# Minibinder variants against an actinomycete heme-binding protein

The binder covers a largely helical surface of a heme-binding protein from Actinomycetes, where methionines, valines and aromatic rings lie among polar side chains and adjoining loops.

Target sequence: MTLLFSAARTLVDDARERALELGKALSIAVVDYGGFTVLVERMDGARPMTPAIALSKAYSAAVMQRPTEMLENWRQSDPVFFTQVGRMGQHPIVATKGGYTLKRDGAILGGIGISGGSPDEDQQICEAVVAAAGFAVDFPAWAGARREANGHG

Starting 70-residue minibinder: GEDSPETVKKDMKYLKKLADEFANEKDPEKRDKIAEKIVALRDKYQGQPTYKEVRIKIFKYSLEFYEKLQ

Structure prediction before any mutation:
């Protein structure tokens, strides 16, 4: 199953409209299953680095097959290892809020990334646009966190 | 040839071996050298249908290692 350009266009348009409602200027990126760029948009007024950051978030979510925020526990527990894994990518691997895996009908189709708002704003727009487009919102908790709710080592 | 099904199968098995070595190596300098071998194997397939699969597997194996350590 291939991520259609029209789906990427819809996601980016929806994200842009939500950003306008918040009074924010953002960059939004969508990549396919392999992490190849489908669409990158920088809104007027968004800081110059936001397209590259959005692309890194989209790439990370696609190739790691989970929202980028969920990678934070891995980054914190073994930052040298995490960094060395990231050096094998075509774009930086990032663990910050604002990157979301595009998953539907059990298939990973790509990733979306947003940069330019607060971390929470970037994340909330990701969640809203993927839900509105019928993509999965819920992902299993990171199993690598040592029983994160009940961890006793 | 090097793109034959047999060659691809051997290279994917080697990728798994390298990923396991990378994940289990505790010395960052030695781990970087293993990473160089993984990237070289990835780049061997650049411009070929297998390239996308290799890129995905590099990160998939790293994730699997971390999940199993828990």
């Amino acid at each position: 199953m291939t991520l259609l350009f029209s789906a990427a266009r819809t996601l980016v348009d929806d994200a842009r409209e939500r950003a306008l409602e918040l009074g924010k200027a953002l960059s939004i990126a969508v990549v396919d299953y392999g992490g190849f760029t489908v669409l990158v948009e920088r809104m007027d007024g968004a800081r110059p680095m936001t397209p590259a950051i959005a692309l890194s978030k989209a790439y990370s979510a696609a190739v790691m097959q989970r929202p980028t925020e969920m990678l934070e526990n891995w980054r914190q527990s073994d930052p040298v290892f995490f960094t060395q894994v990231g050096r094998m990518g075509q774009h930086p691997i990032v663990a910050t809020k604002g990157g979301y895996t595009l998953k539907r009908d059990g298939a990973i189709l790509g990733g979306i990334g947003i940069s330019g708002g607060s971390p929470d704003e970037d994340q909330q727009i990701c969640e809203a646009v993927v839900a509105a487009a019928g993509f999965a919102v819920d992902f299993p908790a990171w199993a690598g966190a040592r029983r994160e709710a009940n961890g006793h080592g | 040839g090097e793109d034959s099904p047999e060659t691809v199968k051997k290279d994917m098995k080697y990728l798994k071996k390298l990923a396991d070595e990378f994940a289990n190596e505790k010395d960052p300098e030695k781990r970087d050298k293993i990473a160089e071998k993984i990237v070289a194997l990835r780049d061997k397939y650049q411009g070929q249908p297998t390239y996308k699969e290799v890129r995905i597997k590099i990160f998939k194996y790293s994730l699997e290692f971390y999940e199993k350590l828990q």

All structures and outcomes here are model predictions, untested by experiment. Each variant is made from the best design so far and compared with it, and edits always refer to binder residues.

## R42E+I58M

The takeaway for R42E+I58M is that predicted binding deteriorates sharply. Originally, R42 in helix 2 hydrogen-bonds to the backbone of target M88, and I58 in helix 3 rests against the same residue. The variant cannot be placed reliably. Glutamate cannot donate arginine's hydrogen bond, a plausible cause, though this pair does not separate the two edits.

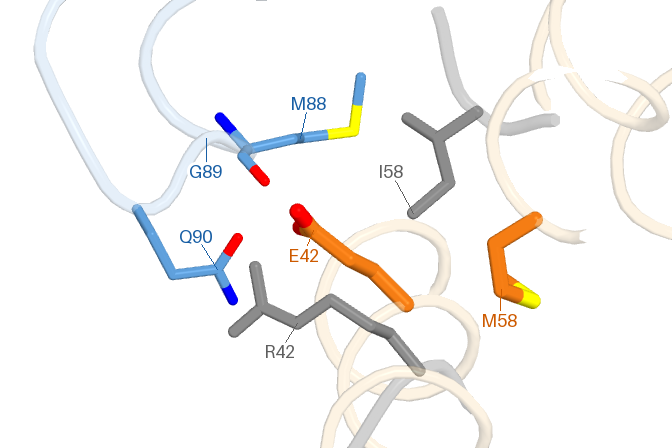
R42E+I58M overlaid on the earlier pose, with old side chains gray, new ones orange, and target M88, G89 and Q90 blue. Throughout, dashed lines are the polar contacts of just the one model drawn; the description keeps to bonds found in a majority of the models.

## R55L

Against the starting design, R55L keeps predicted affinity near baseline. This helix 3 arginine touches target F36 and hydrogen-bonds to target Q90 and the G34 backbone. Leucine only leans on Q90, which suggests those bonds add little net benefit.

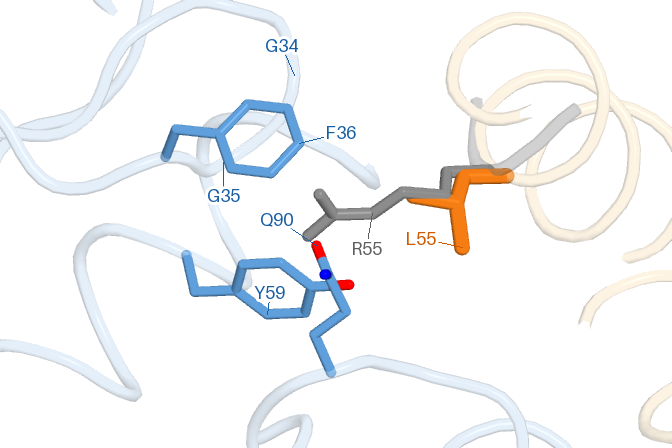
R55L beside target G34, F36 and Q90.

## R31S

R31S leaves the design a weaker predicted binder. R31 in helix 2 lies against target F81 and Q84 and hydrogen-bonds to the latter. Serine is probably too short to do likewise, but the variant's placement is uncertain.

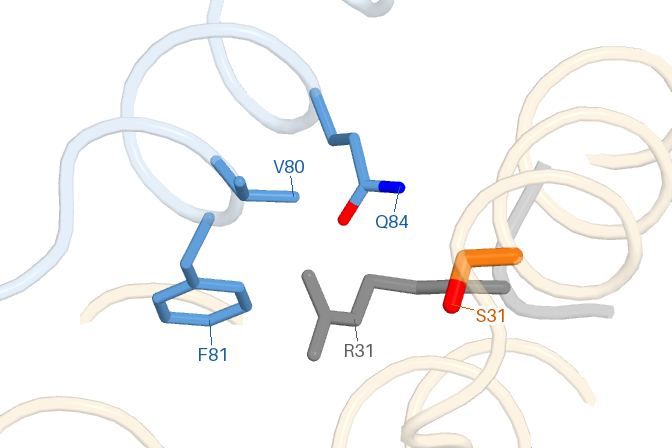
R31S near target V80, F81 and Q84.

## I56W

For I56W, modelled binding deteriorates. Isoleucine in helix 3 meets target Y33, and with tryptophan no dependable binding arrangement emerges. The large ring may not fit beside this target loop.

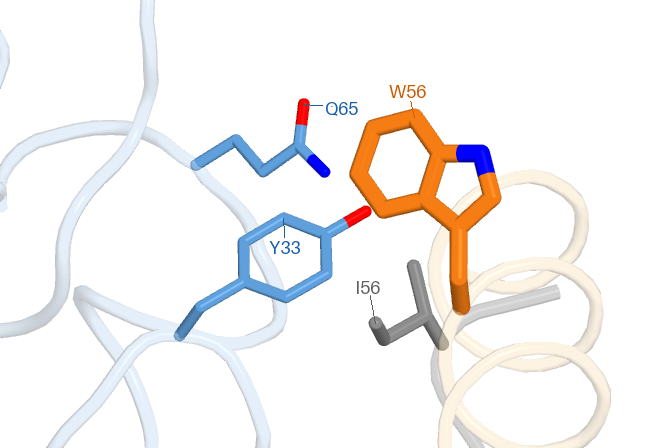
I56W overlaid on the earlier pose, with target Y33 and Q65.

## E36D+R55M

With the start still the baseline, E36D+R55M raises predicted affinity, and both edits are carried forward. E36 in helix 2 has no steady partner, whereas the shorter aspartate forms a salt bridge with target R87. Methionine gives up R55's hydrogen bonds and settles against target G89, while binder L63 loses target W74. Either the charge pair or methionine's flexible fit could explain the gain.

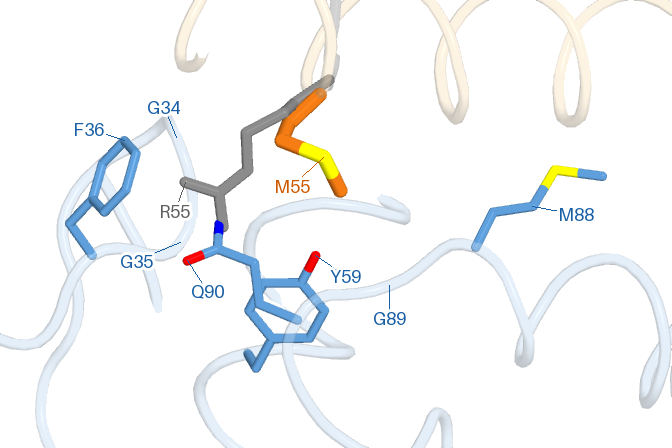
R55M among target G34, F36, G89 and Q90.

## D32Q

D32Q leaves an about equally good binder in the model. In helix 2, a salt bridge to target R87 becomes hydrogen bonds to target Q84 and R87. Binder D36 also loses its bridge, while binder P28 gains target V80. These changes may roughly cancel, and D32 stays.

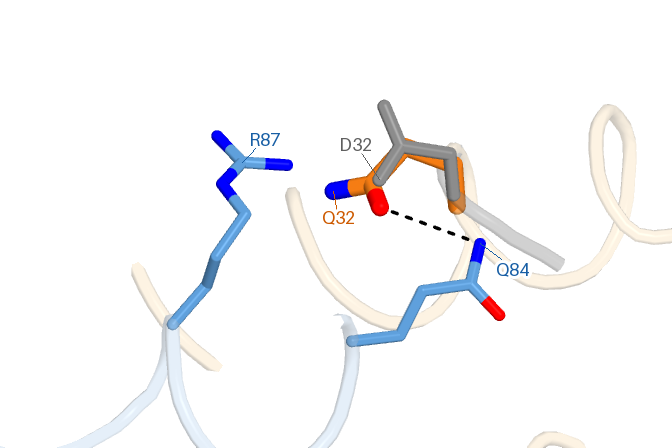
D32Q with target Q84 and R87.

## R42W

With R42W, predicted binding deteriorates sharply. Arginine here hydrogen-bonds to the backbone of target M88 and G89, while the variant has no reliable placement. A rigid indole probably cannot reproduce arginine's reach and multiple donors.

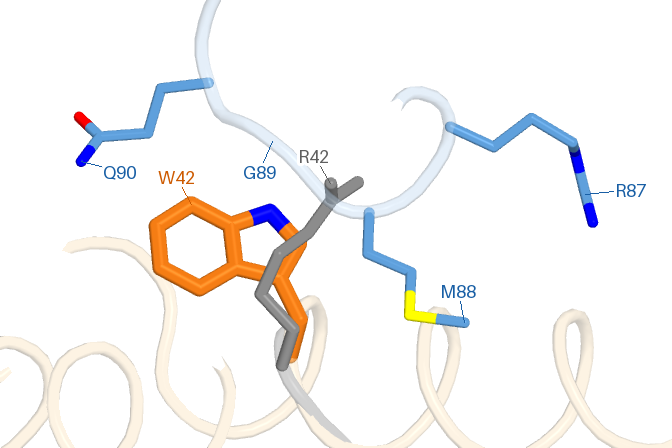
R42W overlaid on the earlier pose, with target R87, M88 and G89.

## S62I

Relative to the best design so far, S62I greatly raises computed affinity and is kept. Serine in helix 3 touches target V85, whereas isoleucine meets target M88. A larger nonpolar side chain likely fills this hydrophobic patch better, outweighing lost contacts that include hydrogen bonds from binder R42 and Y66 to the target backbone at G89 and W74.

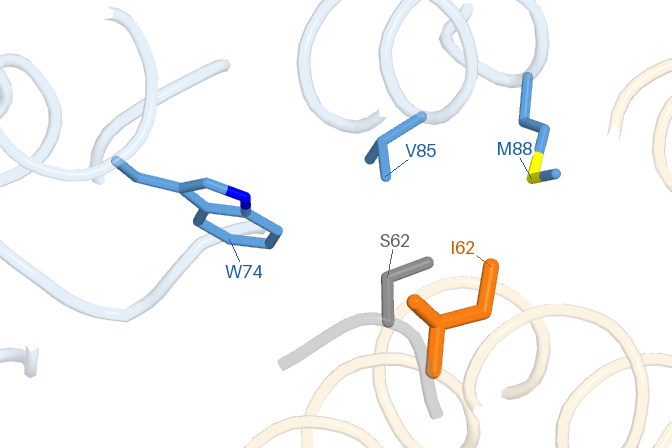
S62I near target W74, V85 and M88.

## I38T

I38T makes the design a weaker predicted binder. Both side chains reach target M88 from helix 2, but threonine offers less nonpolar surface and brings a hydroxyl, probably a poorer match for methionine. Contacts gained by binder A35, R42 and M55 do not make up the difference.

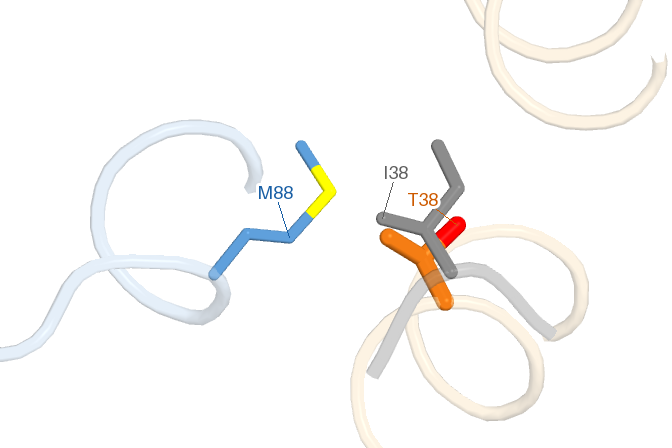
I38T beside target M88.

## D36P

The takeaway for D36P is that modelled binding deteriorates. The salt bridge to target R87 disappears, as does binder D32's backbone hydrogen bond to it. This fits a useful role for aspartate, although proline may also distort helix 2.

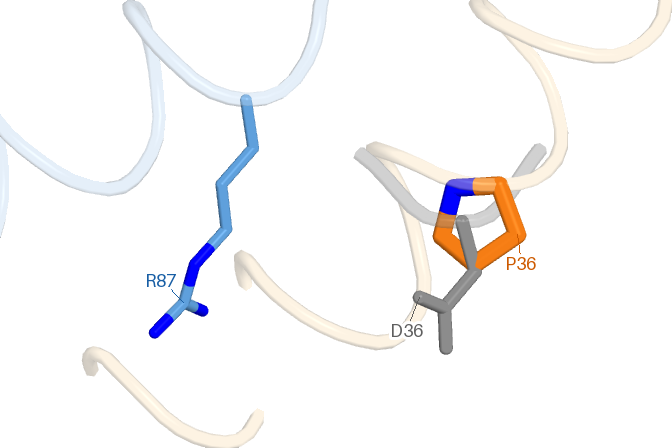
D36P with target R87.

## I58M

Compared with the best design so far, I58M alone lowers predicted affinity. Position 58 still touches target M88, but neighbouring binder F59 loses target I93. Branched isoleucine may hold the local packing more firmly than flexible methionine.

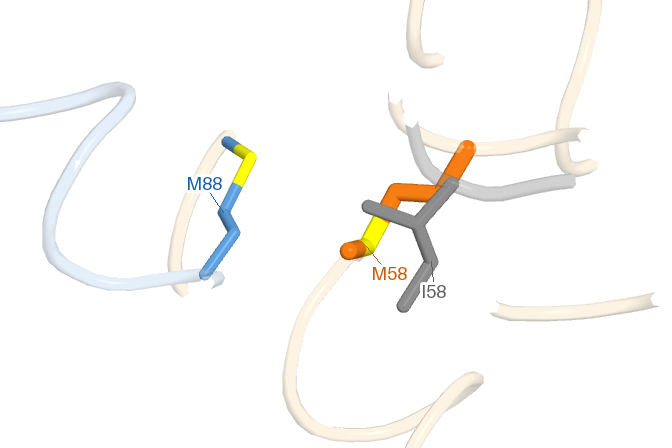
I58M next to target M88.

## I56V

I56V yields an about equally good predicted binder and is not kept. Valine retains target Y33 and lets go of target G34. Taken with I56W, this suggests the site accepts trimming more readily than added bulk.

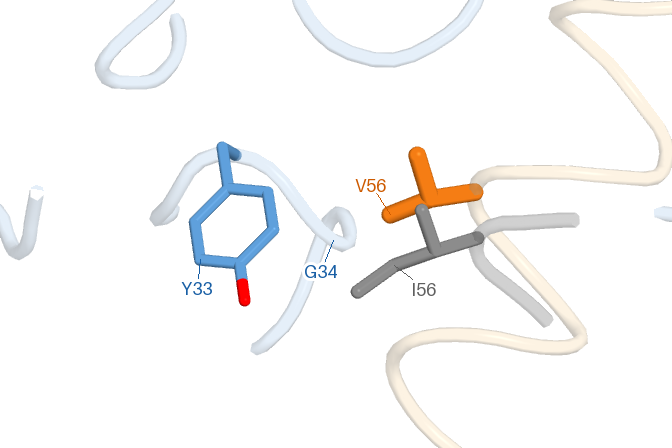
I56V beside target Y33 and G34.

## R42Y

For R42Y, computed binding deteriorates sharply. The arginine that bonds to target M88's backbone is gone, and the bound arrangement becomes uncertain. As with glutamate and tryptophan, the likely problem is the loss of a long, flexible hydrogen-bond donor.

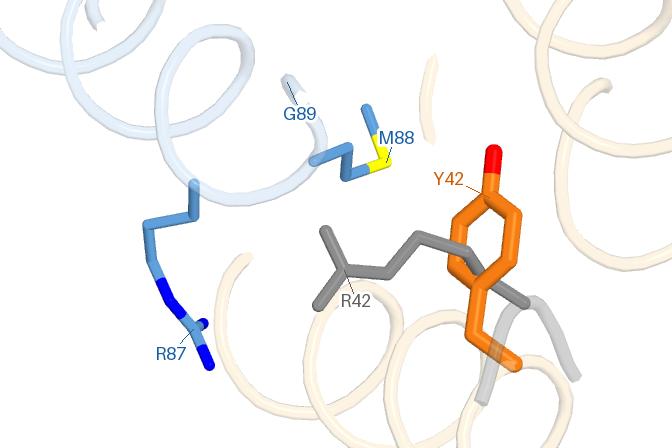
R42Y overlaid on the earlier pose, with target R87, M88 and G89.

## F59N

With the best design so far as the baseline, F59N raises predicted affinity and is carried forward. Phenylalanine in helix 3 spans target V63, M64, V85, M88, G89 and I93. Asparagine keeps V63 and hydrogen-bonds to target Y59 and the G34 backbone. Binder R42 adds bonds to the target backbone at R87 and G89, although binder K52 loses a salt bridge to target D32. Well-partnered polar groups can apparently repay a loss of hydrophobic contact, perhaps helped by binder I62 nearby.

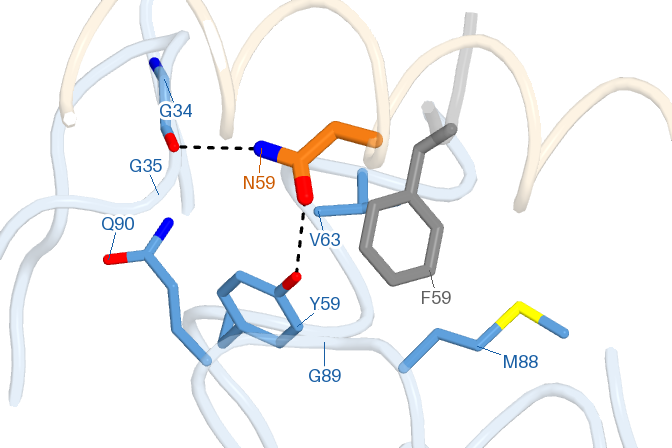
F59N among target G34, Y59, V63 and M88.

## R31G

R31G leaves the binder about as good in the model, and R31 stays. Glycine only grazes target Q84, losing arginine's hydrogen bond to it and the contact with target F81. Binder D32 picks up a bond to Q84. That compensation, or the edits accumulated since R31S, may explain why removing arginine is tolerated here.

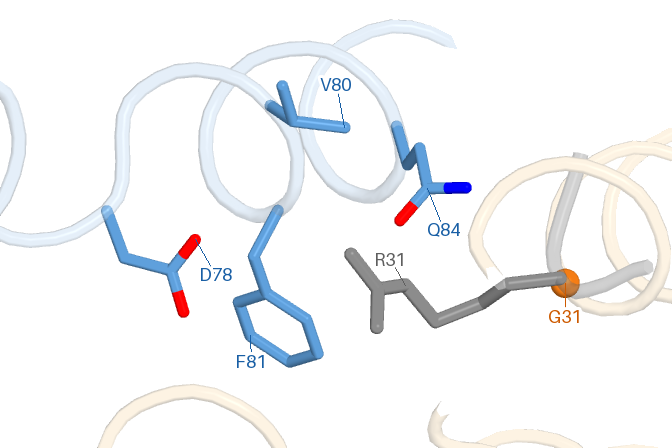
R31G near target V80, F81 and Q84.

## P28S

With P28S, predicted binding holds steady, and proline stays. Both residues hydrogen-bond to target Q84 through their own backbone at the start of helix 2, so the side chain probably matters little.

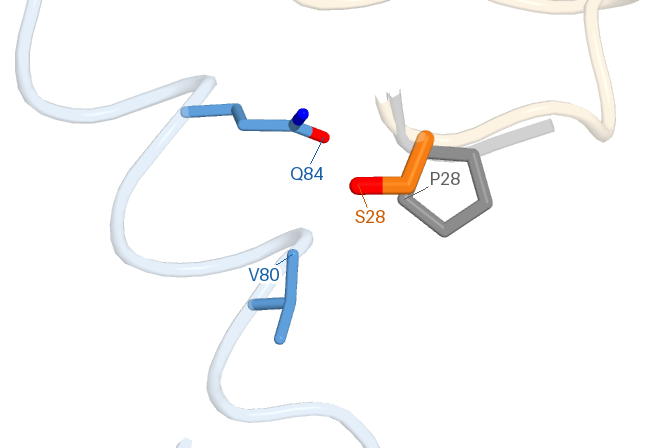
P28S with target V80 and Q84.

## Q70R

Against the best design so far, Q70R keeps modelled affinity near baseline and is not adopted. The terminal glutamine touches target W142, while arginine finds no lasting partner. That contact appears dispensable.

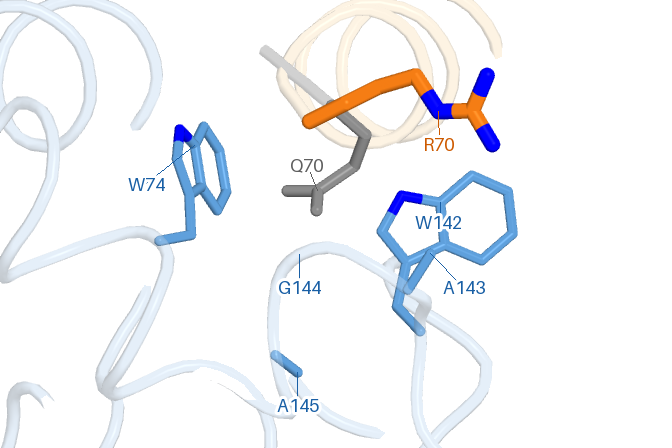
Q70R near target W74 and W142.

## L69S

L69S makes the design a stronger predicted binder and is kept. Leucine at the end of helix 3 lies against target W74 and F81. Serine retains F81 and hydrogen-bonds to W74, while binder I62 gains target I93. A small hydroxyl-bearing residue may suit the polar edge of the tryptophan ring and let the helix seat better.

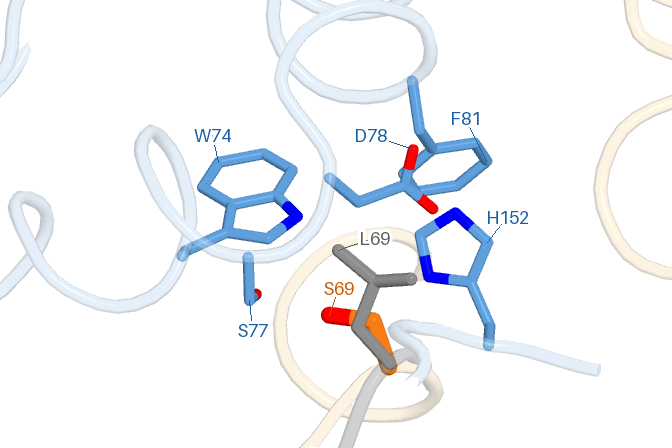
L69S beside target W74 and F81.

## F65K

The takeaway for F65K is that predicted binding deteriorates sharply. Phenylalanine in helix 3 covers target F81, V85 and M88. Lysine keeps only F81, and binder I62 loses target I93. Reduced coverage and a charge in nonpolar surroundings are the likely costs.

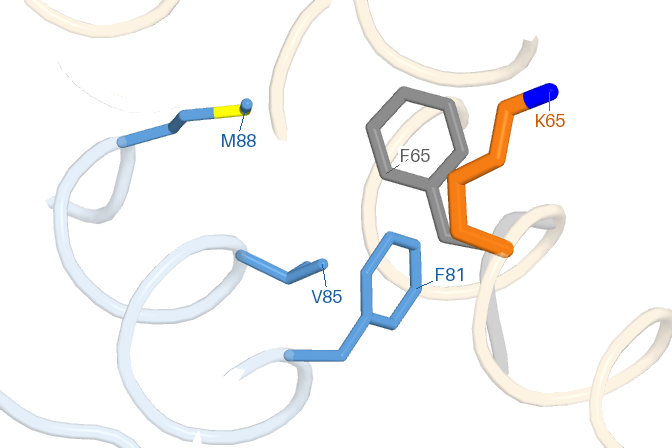
F65K with target F81, V85 and M88.

## E36D+R55M+F59N+S62I+L69S

The best design overall carries these edits and is predicted to bind far better than the start, with a confidently modelled interface.

Its sequence: GEDSPETVKKDMKYLKKLADEFANEKDPEKRDKIADKIVALRDKYQGQPTYKEVMIKINKYILEFYEKSQ

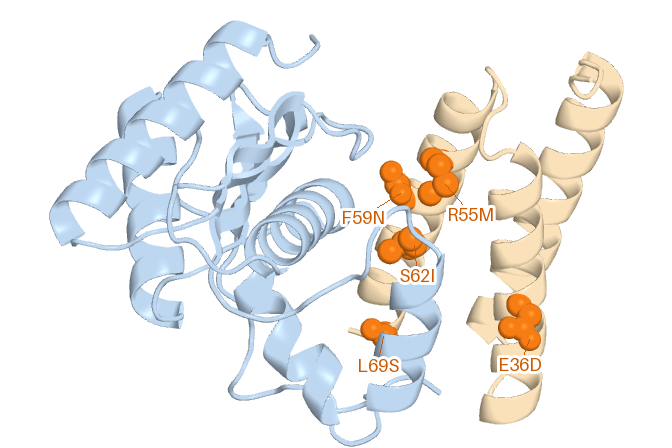
The final complex, with the target pale blue, the binder pale orange and side chains that differ from the start as orange spheres.

## What this target wants from a binder

The predictions favor nonpolar cover over target F81, V85 and M88, supplied by branched I38, I58 and I62 and aromatic F65 on the binder. Binder F22 also lies on this patch, though no variant tests it.

Around that core, they favor polar side chains with specific partners: binder R42 for the target backbone from R87 to G89, binder N59 for target Y59 and G34, and binder S69 for target W74. Binder D36, facing target R87, and M55, against the target loops, are favored as a pair.

Binder positions 28, 32 and 70 tolerate the substitutions tried, as does position 56 with valine, while shortening R31 gives mixed results. The predictions argue against acidic or aromatic replacements for binder R42, lysine at 65, threonine at 38, methionine at 58, proline at 36 and a bulky ring at 56.